Engineer: The target is a Roadblock/LAMTOR2 domain-containing protein from an unclassified Nitrososphaerota: MTDDKVTISRVQRHLTCPQVTMVIDKQGSIIECQITESIGKIIDLSELTYIAKLVSLRYDVAQFHAILDGLQMTINIFKHVLTLTTFLNDGKLLIVIVPKNVNLFDLINAGEDVIGIEAFPPNRLAEK

The starting nanobody, numbered sequentially along its chain, is: QVQLQESGGGLVQAGGSLRLSCAASGSTLSNYATGWYRQAPGKEREFVAGINSVGITVYADSVKGRFTISRDNAKNTVYLQMNSLKPEDTAVYYCAVGVNLDSNKFPYEPGDMDYWGQGTQVTVSS

The two are predicted to dock like this:
Amino acid sequence: MTDDKVTISRVQRHLTCPQVTMVIDKQGSIIECQITESIGKIIDLSELTYIAKLVSLRYDVAQFHAILDGLQMTINIFKHVLTLTTFLNDGKLLIVIVPKNVNLFDLINAGEDVIGIEAFPPNRLAEK
Amino acid sequence: QVQLQESGGGLVQAGGSLRLSCAASGSTLSNYATGWYRQAPGKEREFVAGINSVGITVYADSVKGRFTISRDNAKNTVYLQMNSLKPEDTAVYYCAVGVNLDSNKFPYEPGDMDYWGQGTQVTVSS
Repeated sequence: MTDDKVTISRVQRHLTCPQVTMVIDKQGSIIECQITESIGKIIDLSELTYIAKLVSLRYDVAQFHAILDGLQMTINIFKHVLTLTTFLNDGKLLIVIVPKNVNLFDLINAGEDVIGIEAFPPNRLAEK
Repeated sequence: QVQLQESGGGLVQAGGSLRLSCAASGSTLSNYATGWYRQAPGKEREFVAGINSVGITVYADSVKGRFTISRDNAKNTVYLQMNSLKPEDTAVYYCAVGVNLDSNKFPYEPGDMDYWGQGTQVTVSS
């Protein structure tokens, strides 16, 4: 199994919902993409190549403003879907698109597993 | 004239695995959308998995995470790896090719497909 297929399988361990899960290169070309058929009721699947291009452009801008020591992941909330974008090796990006009713922390946990981070460390201020 | 031949079906215990193959002659599968469909007795033919000309894959919700579609361009063959098989996966499995379809659109209805194989029986015992 290629590294990109392994990346997608890691997302699927956390998310059983309908989804689009894709890996794109730094030029916005789709390297690997798996789709659950029913998500086509929510999003226009013919637009996936365009979505990949738009996300790749946004990633370039974020690198110029990495004053906070590196962007790890982004989550976007749209009218009908949530998206996760996270950074992979060699300038590749992971993009996950799920229905809006999906648990936000399940989406975040999928991203954490893929990139090996703890996005929400314990809140020491709230311990009291 | 496109000819499709499925192979790899058989009897398997629940939890087991099978790999189906769809070999084509008369056309190059990498130029077209290829899909796997299945039909159980008394039921309508249903979509299982598909791969388009650019390699994007789509899975029916019921098989996602258990089945994997792939294409070998050198052998002009599309595969369906079926893992964690359940008795409800029992059906005749067909491969099909759509030659006039928009390669950017998924999923495809059975009526959109132009050429069909003869089918291979998959039986999953409990």

Analyst: Every structure and binding outcome here is a prediction from modeled complexes, not a measurement.

Engineer: Would you expect I56→V with Y59→N to loosen the nanobody's hold?

Analyst: Yes, the predicted hold is far looser, with no reliable pose. In the parent's CDR2, I56 rests against target C33 and I35, while Y59 touches Q34 and forms backbone hydrogen bonds with I35 and E37. Both replacements are smaller, and either could undermine this pairing with the target's strand.

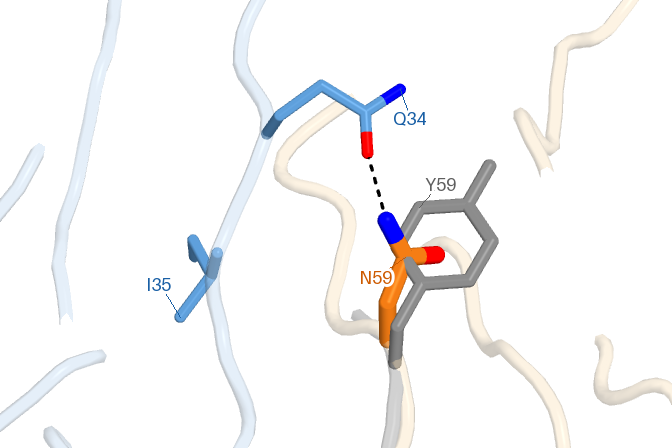
Y59→N near target Q34 and I35, with the old side chain gray, the new one orange and target residues blue. These views use one predicted model apiece and draw its polar contacts as dashes; the text follows the consensus of the predictions, so the two can differ.

Engineer: I'm curious whether V58→F with K105→S binds more firmly than the parent.

Analyst: No, much less firmly in the model, which finds no dependable placement. V58 lies against target I35 and E37, where a rigid ring may not fit. K105, in CDR3, has no lasting contact, though its substitution could also matter.

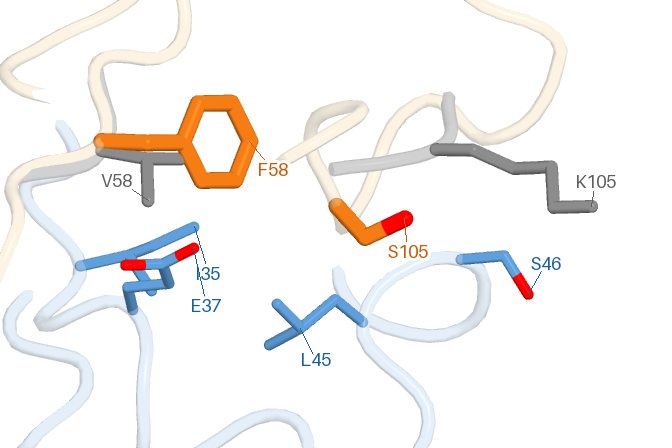
V58→F and K105→S overlaid on the parent's pose, with target I35, E37, L45 and S46.

Engineer: Is G55→V an improvement or a regression?

Analyst: A predicted improvement, and this mutant becomes the parent. The CDR2 glycine makes no consistent contact, whereas valine reaches target I30, I31 and E32. Its branched, nonpolar side chain probably covers surface that glycine leaves bare.

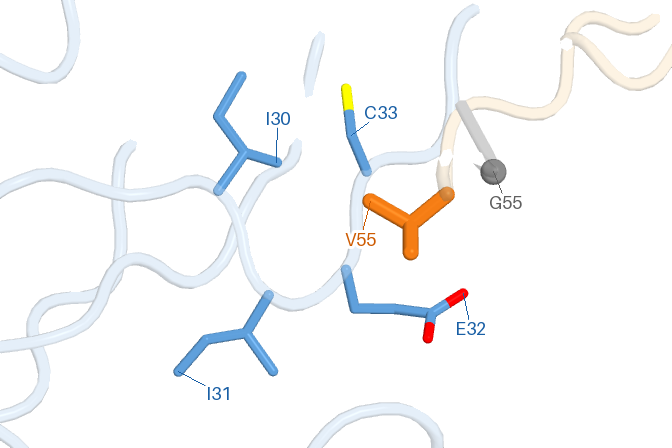
G55→V beside target I30, I31, E32 and C33.

Engineer: How would I56→H, T57→K, Y59→M and N104→W change engagement?

Analyst: They weaken predicted engagement greatly, leaving no credible pose. In the parent, I56 covers target C33 and I35, T57 and Y59 hydrogen-bond along that strand, and N104 in CDR3 touches target S46. Altering three strand-facing residues may disrupt the pairing, but no single cause stands out.

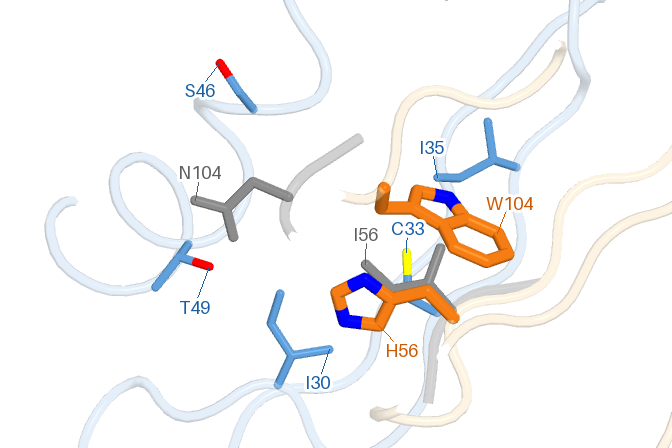
N104→W and I56→H overlaid on the parent's pose, with target I30, C33, I35, S46 and T49.

Engineer: Predict the consequence of T57→I, V58→M, V99→T and F106→L.

Analyst: Probably stronger engagement, so all four carry forward. I57 keeps the backbone bonds to target C33 and I35, giving up threonine's additional bond to C33. M58 lies against I35 and E37, as valine does. In CDR3, L106 gains contact with the target's helical L45, while position 99 stays out of contact. Y59 loses its contact with Q34. Added nonpolar packing may outweigh the losses, but the credit can't be divided.

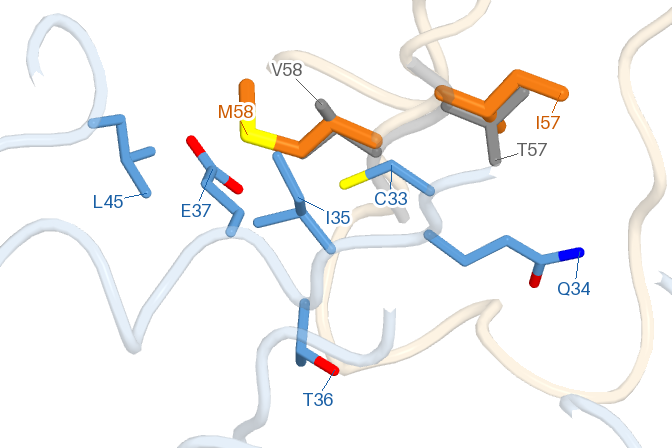
T57→I and V58→M with target C33 through E37 and L45.

Engineer: Would you expect I56→T alone to loosen the hold?

Analyst: Yes, drastically, and the model no longer settles on a pose. Threonine is branched like isoleucine, but shorter and with a hydroxyl. Target C33 and I35 offer a largely nonpolar surface, which it probably covers poorly.

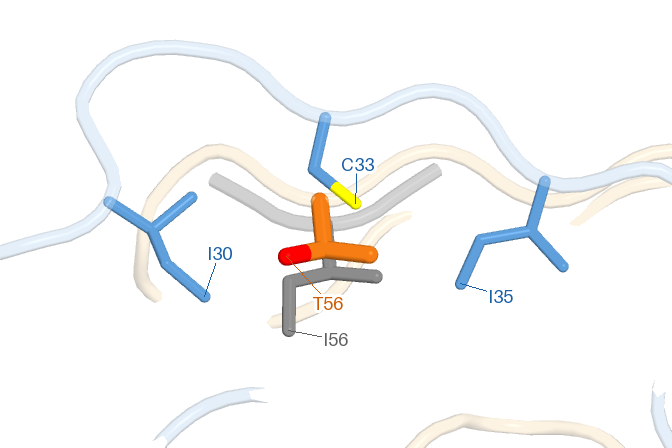
I56→T near target I30, C33 and I35.

Engineer: Do I57→F, Y59→R, N104→Y and Y108→N leave the target bound more firmly?

Analyst: No, predicted binding is far weaker, without a trustworthy pose. The parent's N104 and Y108 only graze target T49 and E37, whereas I57 and Y59 supply backbone bonds to the strand. A ring at 57 or a charge at 59 might unsettle those bonds, though neither is isolated here.

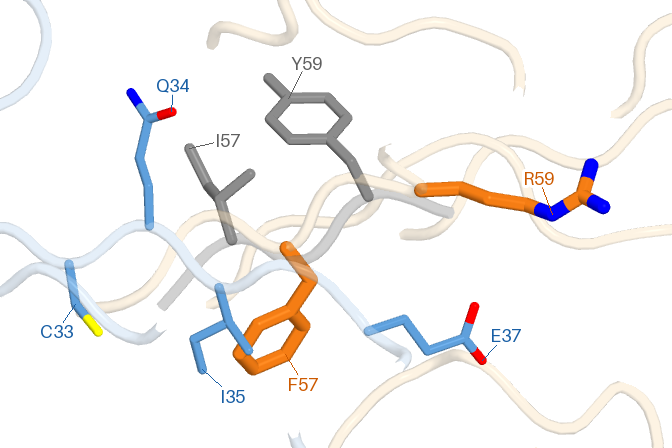
I57→F and Y59→R with target C33, Q34, I35 and E37.

Engineer: Is I56→Y an improvement or a regression?

Analyst: A large predicted regression. Tyrosine keeps the contacts with target C33 and I35, reaches L48 and hydrogen-bonds to T49, so the contacts alone don't explain it. Since smaller threonine also fares badly, I infer that this site favors isoleucine's particular shape and nonpolar character.

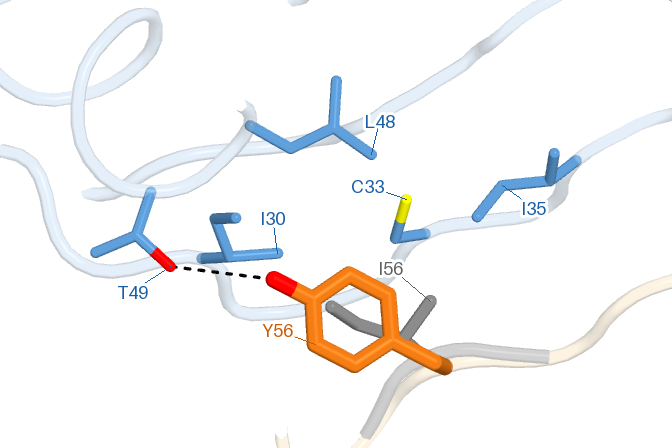
I56→Y among target I30, C33, I35, L48 and T49.

Engineer: How would V55→I, I57→V, Y59→E and N104→Y change engagement?

Analyst: Modeled engagement falls sharply, and no convincing pose emerges. The parent's V55 rests on target I30 and I31, I57 and Y59 pair with the strand, and N104 skims T49. The substitutions at 55 and 57 are conservative, while E59 brings negative charge near target E37. Repulsion is possible, but any of the four could contribute.

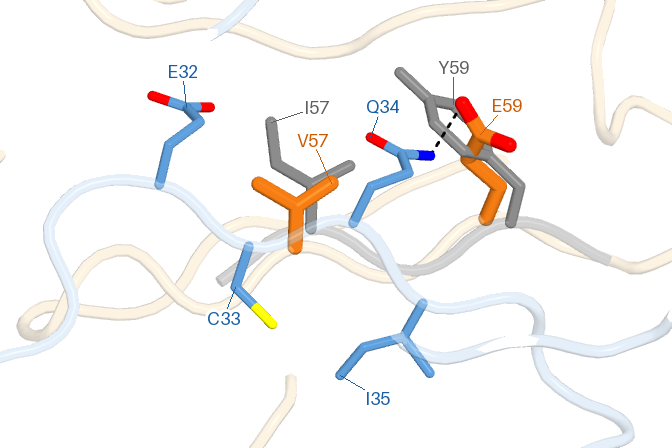
Y59→E and I57→V beside target E32, C33, Q34 and I35.

Engineer: Predict the consequence of M58→L, Y59→L, L106→M and Y108→T.

Analyst: Probably much weaker engagement. L58 retains target I35 and E37, L59 keeps the backbone bonds and touches Q34, and T108 sits more closely against E37. However, M106 loses target L45, and the binder's V55 loses I30 and I31. The strand pairing survives, so the lost nonpolar contacts on either side may be the cost.

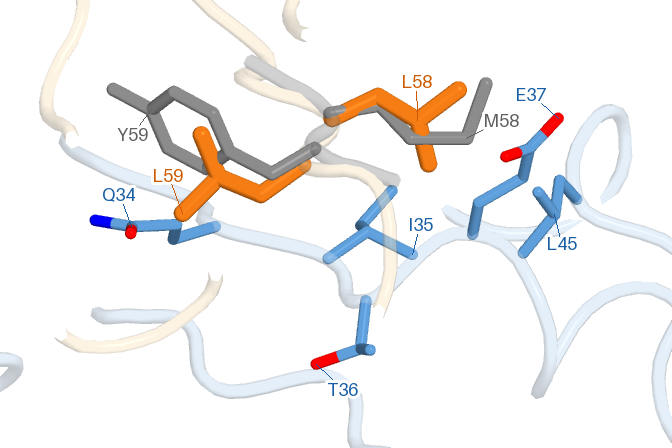
Y59→L and M58→L with target Q34 through E37 and L45.

Engineer: Would you expect V55→G, I57→T, M58→V and G111→S to loosen the hold?

Analyst: Yes, the computed hold is far looser and the pose uncertain. Three substitutions restore starting residues where the parent meets target I30, I31, C33, I35 and E37, plausibly thinning the packing. G111 has no regular target contact, although serine could affect CDR3's shape.

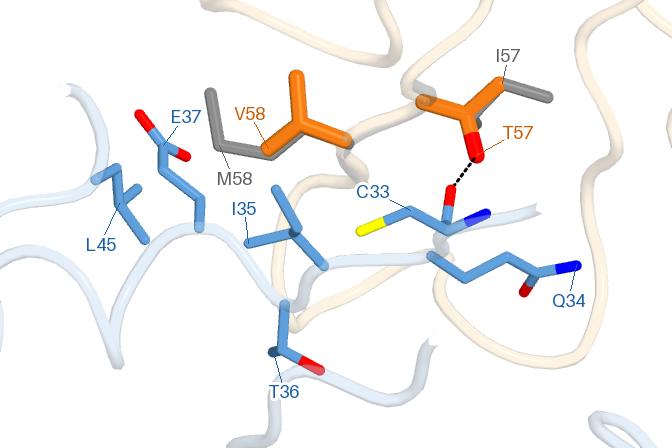
I57→T and M58→V with target C33 through E37 and L45.

Engineer: I'm curious whether M58→E gives firmer binding than the parent.

Analyst: No, it is predicted to bind far less firmly, with no stable placement. Methionine lies across target I35 and E37. Glutamate would put a charge against the nonpolar I35 and beside the like-charged E37, both likely penalties.

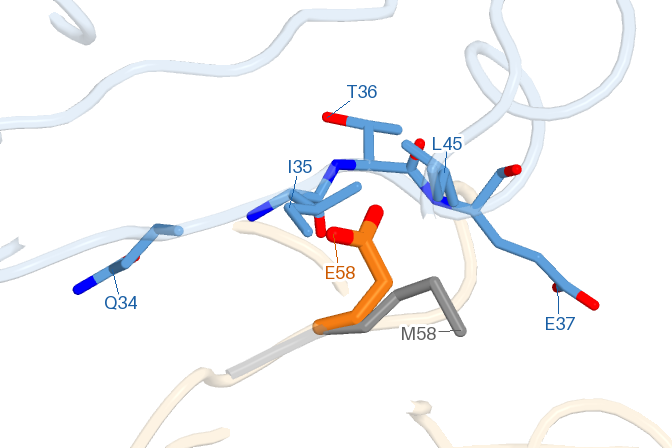
M58→E overlaid on the parent's pose, with target Q34 through E37 and L45.

Engineer: Is the mutant with I56→W, Y59→N, N104→Q and L106→W an improvement or a regression?

Analyst: A severe regression in the model, with no clear pose. Bulky tryptophans replace the residues covering target C33, I35 and L45, the strand-pairing Y59 shrinks, and N104's faint contact is with T49. Crowding at 56 would fit the tyrosine result there, but the effects are mixed together.

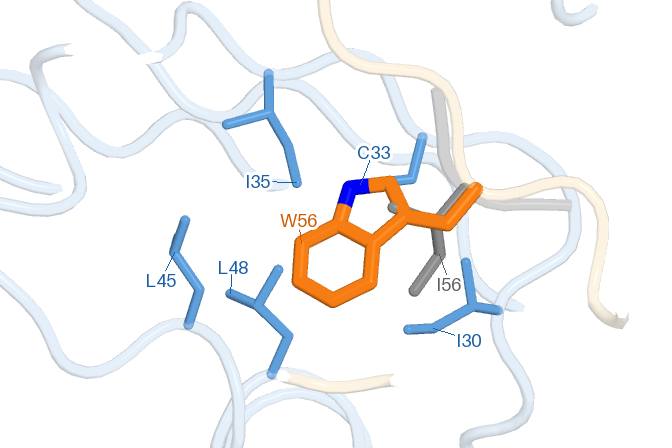
I56→W overlaid on the parent's pose, with target I30, C33, I35, L45 and L48.

Engineer: How would T28→I with L101→E change engagement?

Analyst: Predicted engagement is about unchanged, and the parent stays. Neither position 28 in CDR1 nor 101 in CDR3 holds a target contact before or after, which probably explains the tolerance.

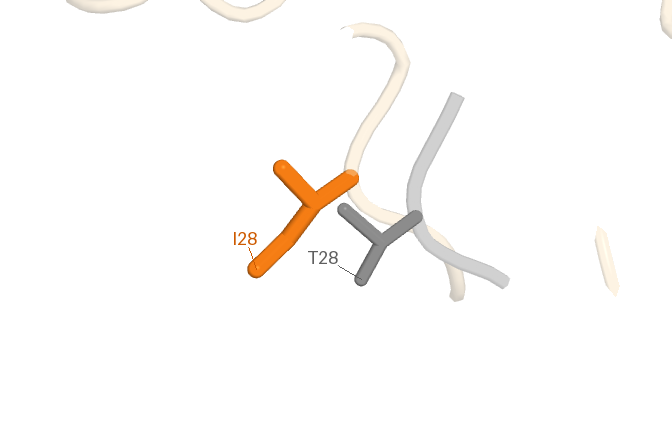
T28→I, with no target residue close enough to draw.

Engineer: Predict the consequence of V54→D with L101→E.

Analyst: Probably stronger engagement, making this the new parent. Neither position contacts the target consistently in either design, so direct contacts don't explain the gain. L101→E also appears in the neutral mutant, which points toward V54→D without isolating it. Aspartate might influence the CDR2 turn, since neighboring V55 now makes a backbone bond to target C33.

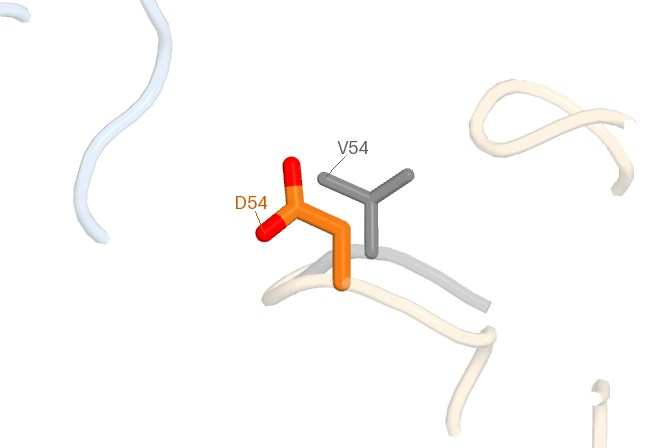
V54→D, with no target residue near enough to show.

Engineer: Would you expect V55→G with I57→T to loosen the hold?

Analyst: Yes, the modeled hold loosens. G55 only brushes target C33, losing valine's backbone bond and its contacts with I30, I31 and E32. T57 keeps the strand bonds and adds one to C33, while Y59 replaces position 57 against Q34. The loss is consistent with the earlier gain from G55→V alone.

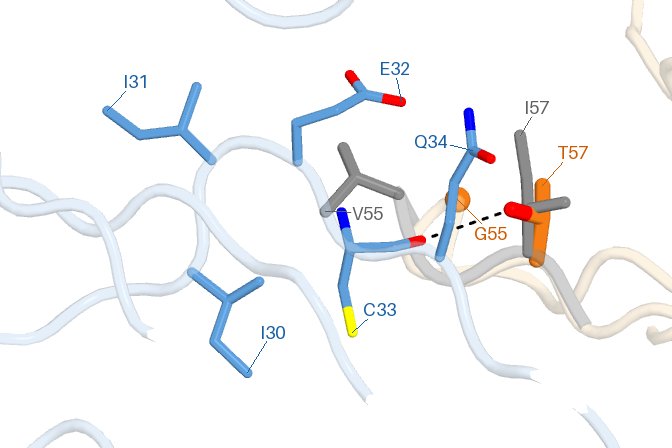
I57→T and V55→G beside target I30 through Q34.

Engineer: Which design comes out best overall?

Analyst: The one carrying V54→D, G55→V, T57→I, V58→M, V99→T, L101→E and F106→L. It is predicted to bind far better than the start, with moderate confidence in the interface: QVQLQESGGGLVQAGGSLRLSCAASGSTLSNYATGWYRQAPGKEREFVAGINSDVIIMYADSVKGRFTISRDNAKNTVYLQMNSLKPEDTAVYYCAVGTNEDSNKLPYEPGDMDYWGQGTQVTVSS

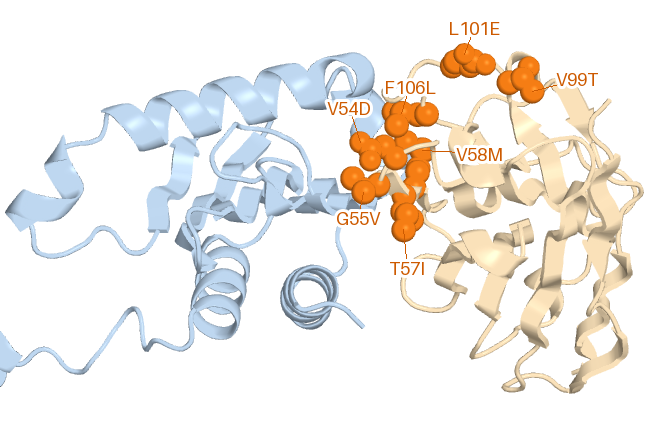
The final complex, with the target pale blue, the binder pale orange and side chains that differ from the start as orange spheres.

Engineer: What does this target want from a binder?

Analyst: The predictions favor a CDR2 that pairs with the target's strand, with backbone bonds from binder positions 55, 57 and 59 to C33, I35 and E37. Nonpolar side chains surround that pairing: valine at 55 against target I30 through E32, isoleucine at 56 on C33 and I35, and flexible methionine at 58 on I35 and E37. I57 on target Q34 and L106 on target L45 also feature, though their benefits aren't isolated. From the framework, F47 meets target E37, D61 hydrogen-bonds to S38, and K64 touches Q19 and T36, all untested by substitution.

The predictions argue against glycine at 55, smaller polar or larger aromatic residues at 56, and negative charge at 58. They also favor keeping Y59, since every mutant replacing it fares much worse, although always alongside other substitutions.